Interviewer: The target is human NACHT, LRR and PYD domains-containing protein 4: GSMAASFFSDFGLMWYLEELKKEEFRKFKEHLKQMTLQLELKQIPWTEVKKASREELANLLIKHYEEQQAWNITLRIFQKMDRKDLCMKVMRERTGYTKTYQAHAKQKFSRLE

The starting nanobody, numbered sequentially, is: QVQLQESGGGLVQAGGSLRLSCAASGRTSSIRYMGWFRKAPGKEREFVAAINWPSGKTYYADSVKGRFAFSRDNAKNTVYLQMNSLKPEDTAVYYCVARVYDDDSDDPSGSKDYWGQGTQVTVSS

In silico complex, binder last:
């Protein structure tokens, strides 16, 4: 069960954050702050988020929100940043777990709009 | 500009072992990560394993943890993937990837991925 569901835990989140350019990564952090406040989620201290590398931020997201929620948050931010190409890339590259997760994310994303 | 050459694929019985190699050439000093993805017929390409080149930290997909082991030879700019206890589900074309930053900073403006041609691994029951 958890093997397929957690393929992202070791590498995947960081791998896709690395596809954000410098300014996009800065905007990702700002979106993270806003979205987690709006959703009333536990906050990662801003000082830690602001200084984090892509690898460090991926680790922080998984540590604070666990894998599934960390991915949900990340994909929502990609969508808000007009980076649906990254959402689709995740879906193509992680077929088993990603397909199931993407179905739930589409339902949640449609309710946010 | 980085070129990658995979080798070591082949046919093996379930429970067997193979060792994949990926030799990097070109402007290899800028490589930040090297890794392996695989694509099985009818499936999308999936992550297998990677290494952060400067730190040496390795990452594995849950499906291969404990069975696959990453190693490297810095002098040859080569990474290896030792694959043990192979299962029919491991059958795929395995691709090596190198991620290179657009600049040399710790907070790059972007990155670029270079892919090998792939090497076939077939695990028979």
């Amino acid at each position: 069960g958890s093997m397929a569901a957690s393929f992202f835990s070791d590498f995947g989140l960081m791998w896709y954050l690395e596809e954000l350019k410098k300014e996009e990564f800065r905007k990702f952090k700002e979106h993270l702050k806003q979205m987690t406040l709006q959703l009333e989620l536990k906050q990662i201290p801003w000082t830690e988020v602001k200084k984090a590398s892509r690898e460090e931020l991926a680790n922080l997201l998984i540590k604070h929100y666990e894998e599934q929620q960390a991915w949900n948050i990340t994909l929502r931010i990609f969508q808000k940043m007009d980076r649906k190409d990254l959402c689709m890339k995740v879906m193509r590259e992680r077929t088993g777990y990603t397909k199931t997760y993407q179905a739930h994310a589409k339902q949640k994303f449609s309710r946010l709009e | 500009q980085v070129q990658l050459q995979e080798s070591g694929g082949g046919l093996v019985q379930a429970g067997g072992s193979l060792r994949l190699s990926c030799a990097a050439s070109g402007r290899t000093s800028s490589i930040r990560y090297m890794g392996w993805f695989r694509k099985a017929p009818g499936k999308e390409r999936e992550f297998v394993a990677a290494i952060n080149w400067p730190s040496g930290k390795t990452y594995y997909a849950d499906s291969v943890k404990g069975r696959f082991a990453f190693s490297r030879d810095n002098a040859k700019n080569t990474v290896y993937l030792q694959m043990n206890s192979l299962k029919p589900e491991d059958t795929a074309v395995y691709y090596c990837v190198a991620r290179v930053y657009d600049d040399d900073s710790d907070d790059p403006s972007g990155s670029k991925d270079y892919w090998g041609q792939g090497t076939q691994v077939t695990v028979s029951s």

How does it sit?

Designer: Across a mostly helical surface. Its Y33, Y59 and framework cover the target's F11, M14 and W15, while CDR3 reaches the target's E18, E19 and R54. Every structure and outcome here is computed, not measured. This design is our template until a variant beats it.

Interviewer: The binder's K57, in CDR2, grazes target E55. Is K57L better, worse or a tie?

Designer: Worse, by prediction, with no reliable pose. Lysine's charge may suit that acidic neighbourhood.

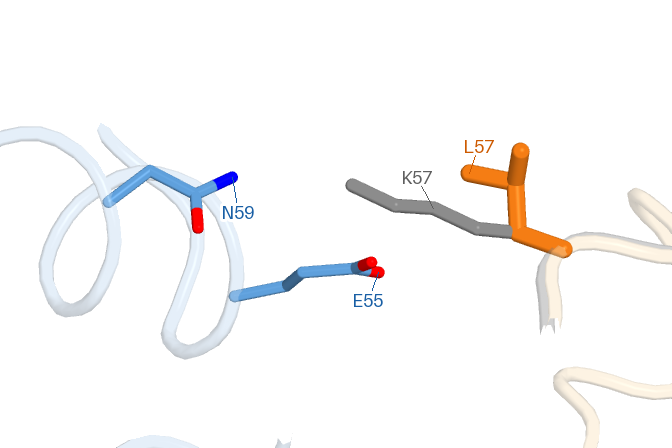
K57L overlaid on the template pose near target E55 and N59, with the old side chain gray, the new orange and target residues blue. Here and below, any dashes link polar atoms that lie close in one sampled model; a bond that most other predictions lack is treated as absent in the text.

Interviewer: Y33, in CDR1, lies against target M14, W15 and E18, hydrogen-bonding to E18. Would Y33K mature affinity?

Designer: No, predicted affinity erodes sharply, and the placement is uncertain. Lysine probably covers that hydrophobic patch poorly.

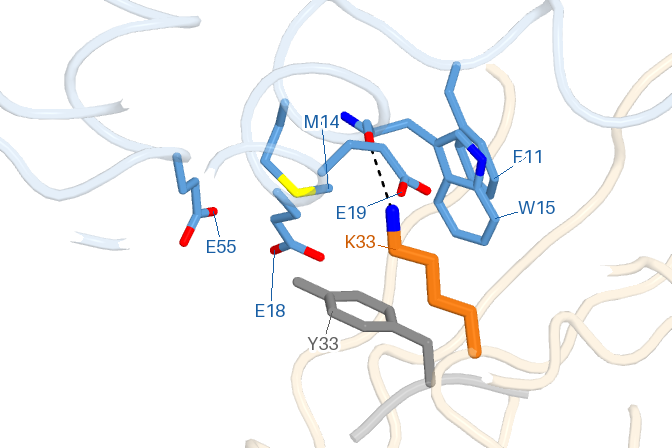
Y33K beside target M14, W15 and E18.

Interviewer: In CDR3, R99 hydrogen-bonds to target W15's backbone and salt-bridges E19, Y101 bonds to E18, P108's backbone bonds to R54, and S109 brushes K21 and K22. How would you categorise R99M+Y101F+P108D+S109V?

Designer: Affinity-reducing in the model, without a trustworthy pose. Losing polar groups at 99 and 101 could matter, but no mutation is isolated.

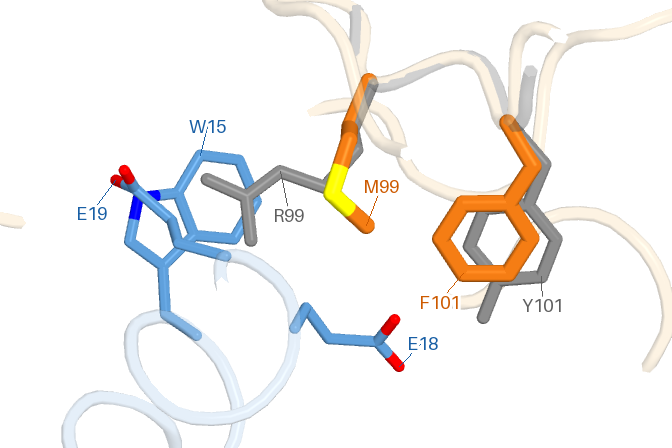
R99M and Y101F overlaid on the template pose near target W15, E18 and E19.

Interviewer: How would Y33V change the interaction, replacing that ring against target M14, W15 and E18?

Designer: It is expected to weaken it, and no clear pose emerges. Valine is smaller and cannot hydrogen-bond to E18, which may explain it.

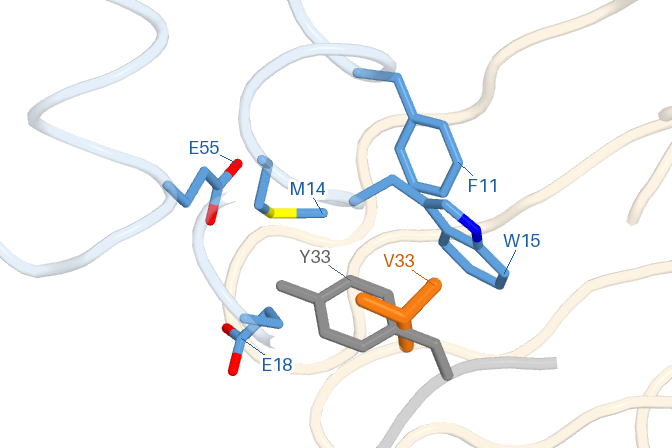
Y33V beside target M14, W15 and E18.

Interviewer: Take Y33V+V97I+R99K+S111Q. Besides the contacts of Y33 and R99, V97 touches target W15 and S111 bonds to target E18's backbone. Better, worse or tie?

Designer: Far better, as predicted, and it becomes the template. The pose shifts: V33 meets target F11, M14 and W15, I97 stays on W15, K99 keeps arginine's bonds, and Q111 keeps serine's while leaning on E18 and E19. The binder's R32 gains a salt bridge to target E18, while its F37, E44 and D62 lose contacts. Since Y33V alone fared worse, the gain seems to depend on its companions.

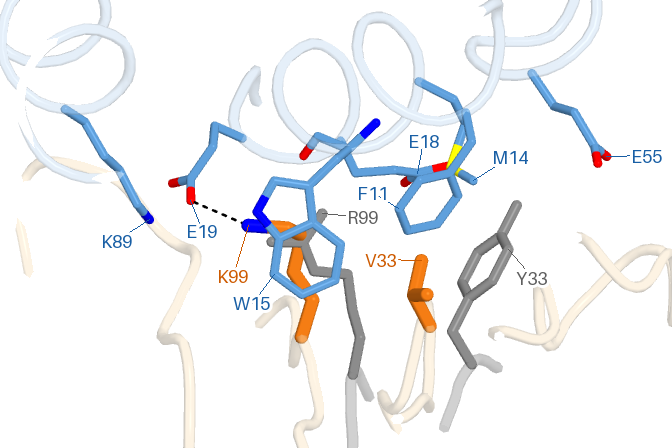
R99K and Y33V among target F11, M14, W15, E18 and E19.

Interviewer: CDR3's D103, D107, P108 and G110 now only skim target K21. Is D103Y+D107G+P108K+G110S affinity-maturing?

Designer: No, computed affinity falls steeply, with no dependable pose. Such faint contacts don't explain it, though added positive charge or altered loop shape might.

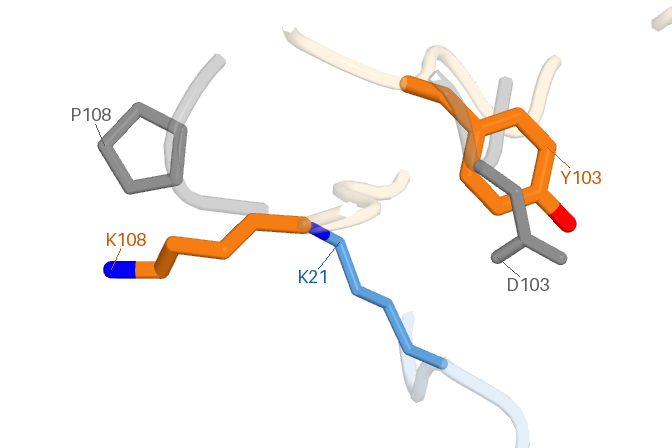
D103Y and P108K overlaid on the template pose near target K21.

Interviewer: Y59, in CDR2, rests on target F11, M14 and E55, hydrogen-bonding to E55. Which category fits Y59Q?

Designer: Strongly affinity-reducing, the model says. The pose moves, glutamine holds only target F11, including a backbone bond, and the binder's K57 loses its salt bridge to target D10. Tyrosine's ring and hydroxyl apparently span this patch better.

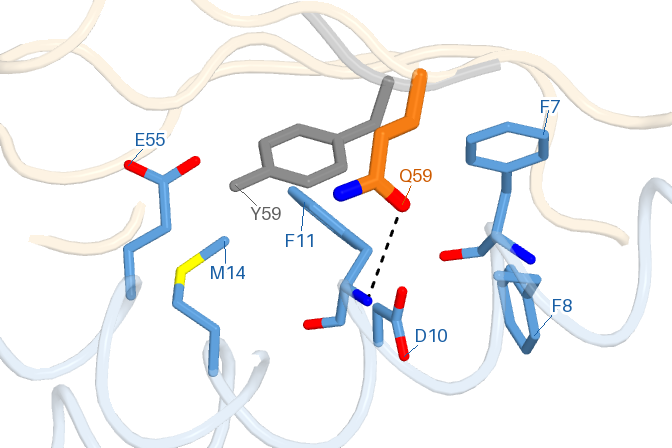
Y59Q beside target F11, M14 and E55.

Interviewer: I97 sits against target W15. What would I97Y do to the interaction?

Designer: Weaken it greatly, by prediction, leaving the pose unresolved. A space that takes valine or isoleucine may be too tight for tyrosine.

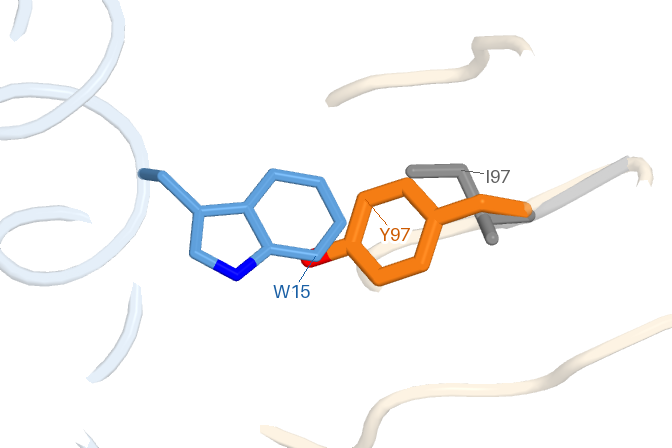
I97Y overlaid on the template pose near target W15.

Interviewer: R32, K57 and K99 salt-bridge target E18, D10 and E19 respectively, and Y59 bonds to target E55. How do you tag R32W+K57N+Y59L+K99I?

Designer: Far worse in the model, with no convincing placement. Stripping positive charges that face acids is a plausible cause, but Y59L could contribute too.

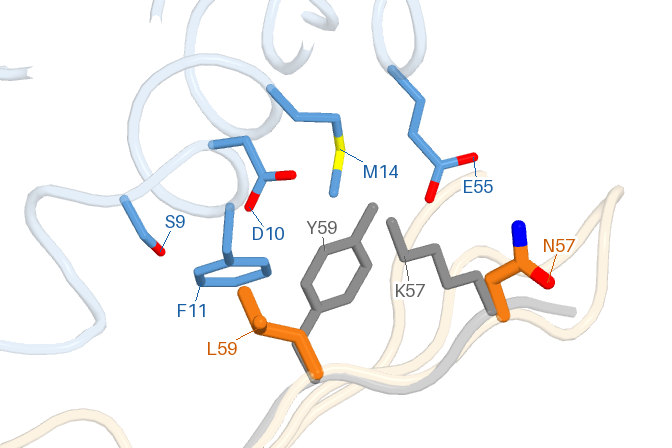
Y59L and K57N overlaid on the template pose near target D10, F11, M14 and E55.

Interviewer: K99 contacts target W15 and E18 and pairs with E19. Would K99R improve affinity?

Designer: No, predicted affinity drops heavily, and the pose is in doubt. Arginine made similar bonds in the starting design, so perhaps the shifted interface no longer fits its broader tip.

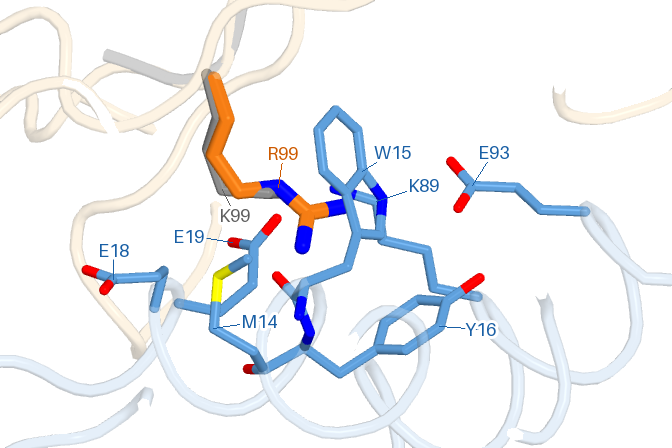
K99R overlaid on the template pose near target W15, E18, E19 and K89.

Interviewer: Q111 bonds to target E18's backbone and touches E19. Is Q111Y enhancing, reducing or neutral?

Designer: Markedly affinity-reducing, as computed, with no settled pose. A rigid ring probably cannot make the backbone bond that serine and glutamine both manage.

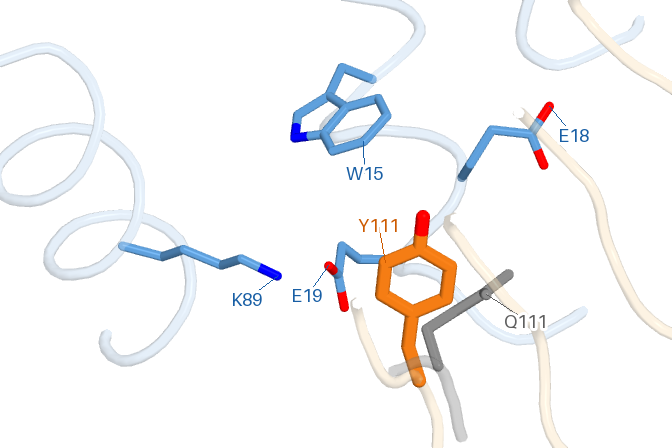
Q111Y overlaid on the template pose near target E18 and E19.

Interviewer: Y101 now leans on target K21 and bonds to K22's backbone. How would Y101N affect the interaction?

Designer: It is predicted to strengthen it, giving a new template. The pose adjusts, and asparagine bonds to the backbone of target E18 and L20. The binder's D103 gains target K22, and its K112 replaces Q111 against target E19. A short amide seems well suited to exposed backbone where the helix ends.

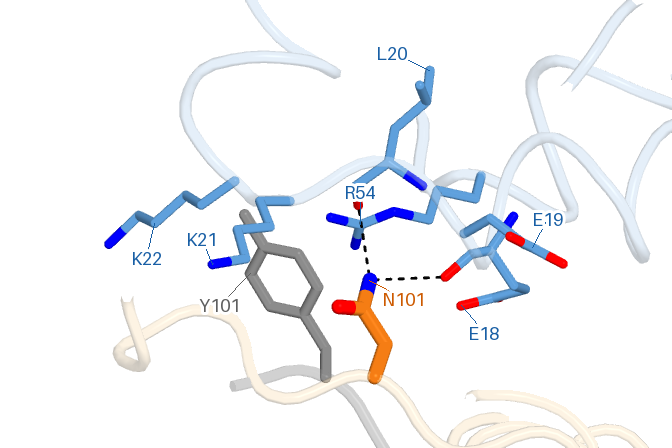
Y101N beside target E18, L20, K21 and K22.

Interviewer: N52, in CDR2, touches target M14 and E55 and hydrogen-bonds to E18. Is N52K better, worse or tied?

Designer: Far worse by prediction, and the docking is unreliable. Despite the nearby acids, lysine may simply be too long.

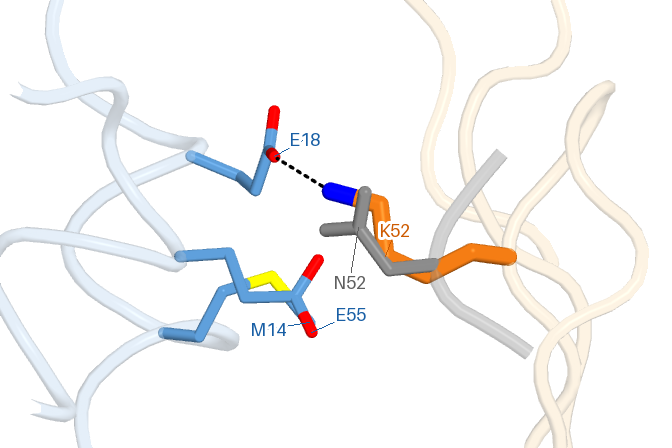
N52K beside target M14, E18 and E55.

Interviewer: Y59 still covers target F11 and M14 and bonds to E55. Would Y59L alone mature affinity?

Designer: No, modelled affinity erodes badly, with no firm pose. Together with glutamine's result, this suggests that neither a polar nor a greasy side chain replaces tyrosine's combination.

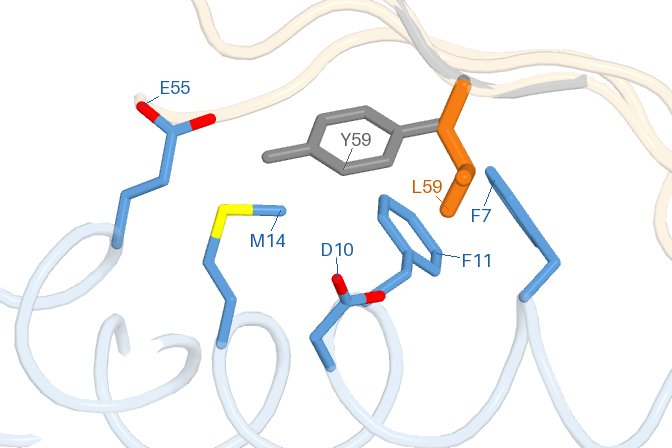
Y59L overlaid on the template pose near target F11, M14 and E55.

Interviewer: P108 has no steady contact with the target. Where do you class P108A?

Designer: Affinity-enhancing in the prediction, so it joins the template. Alanine only brushes target K21, too little to explain the gain. Removing proline may let CDR3 relax.

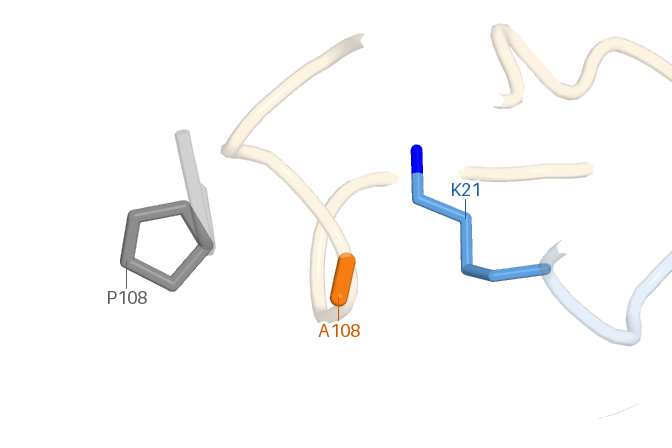
P108A near target K21, with the old binder laid onto the new pose.

Interviewer: S55 bonds to target E55, D102's backbone to target K21, and K112 touches target E19. D113 salt-bridges target K89 but lies near E19 and E93. How would S55V+D102E+K112H+D113L change the interaction?

Designer: It is expected to weaken it severely, and no pose is credible. Losing the bonds from S55 and D113 may outweigh any relief of repulsion, though the mutations can't be separated.

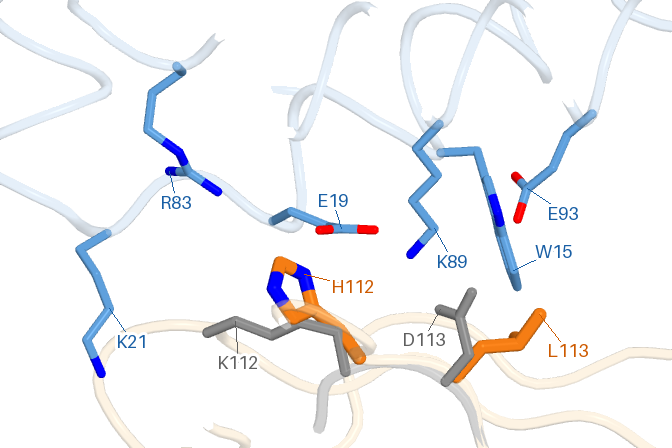
D113L and K112H overlaid on the template pose near target E19, K21, K89 and E93.

Interviewer: V33 contacts target M14 and W15, N52 bonds to target E18, A108 grazes target K21, and K112 meets target E19. Your tag for V33I+N52I+A108L+K112A?

Designer: Worse, as modelled. I33 touches target F11, W15 and E18, I52 meets M14 and E55, L108 reaches K21, and A112 stays on E19. The binder's F37 also gains target F7. The added hydrophobic contact may not repay the lost bond to E18, but that cause isn't isolated.

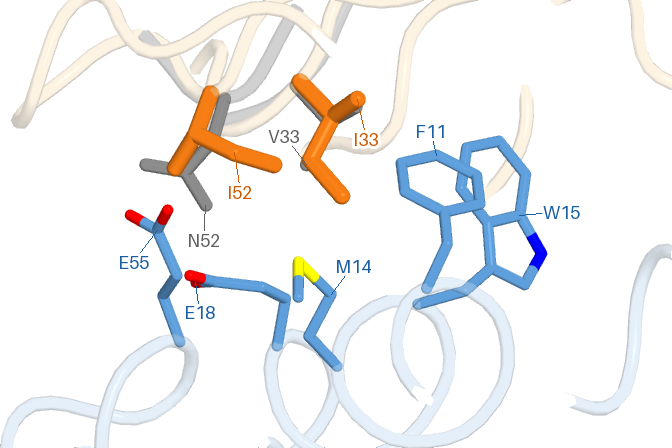
V33I and N52I among target F11, M14, W15, E18 and E55.

Interviewer: Which design comes out best?

Designer: The one carrying Y33V+V97I+R99K+Y101N+P108A+S111Q, predicted to be far better than the start, with a confident interface: QVQLQESGGGLVQAGGSLRLSCAASGRTSSIRVMGWFRKAPGKEREFVAAINWPSGKTYYADSVKGRFAFSRDNAKNTVYLQMNSLKPEDTAVYYCIAKVNDDDSDDASGQKDYWGQGTQVTVSS

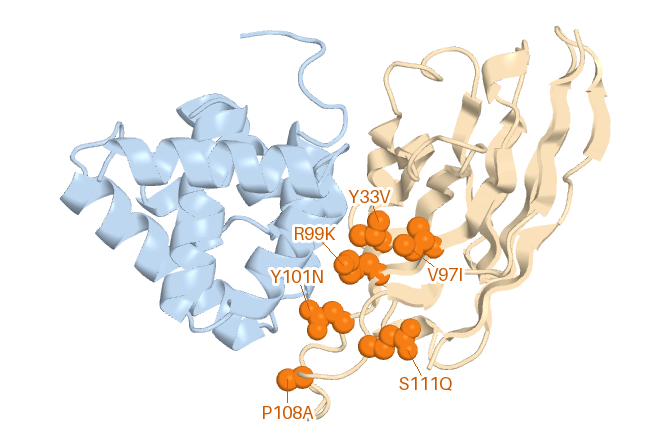
The final complex, with the target pale blue, the binder pale orange and side chains that differ from the start as orange spheres.

Interviewer: So what does this target want?

Designer: The predictions favor hydrophobic cover for its F7, F11, M14 and W15, from the binder's F47, A50 and Y59 and from compact V33 and I97, with valine at 33 favored only in combination. Tyrosine at 59 also bonds to target E55, as does the binder's S55.

Around that patch, they favor the binder's R32, K57 and K99 paired with target E18, D10 and E19, and its D103 and D113 with target R54 and K89. Short amides suit binder positions 52 and 101, glutamine is retained at 111, and alanine beats proline at 108.

They disfavor lysine at binder positions 33 and 52, tyrosine at 97 and 111, arginine at 99 in the shifted pose, glutamine or leucine at 59, and broadly trading polar partners for hydrophobic ones.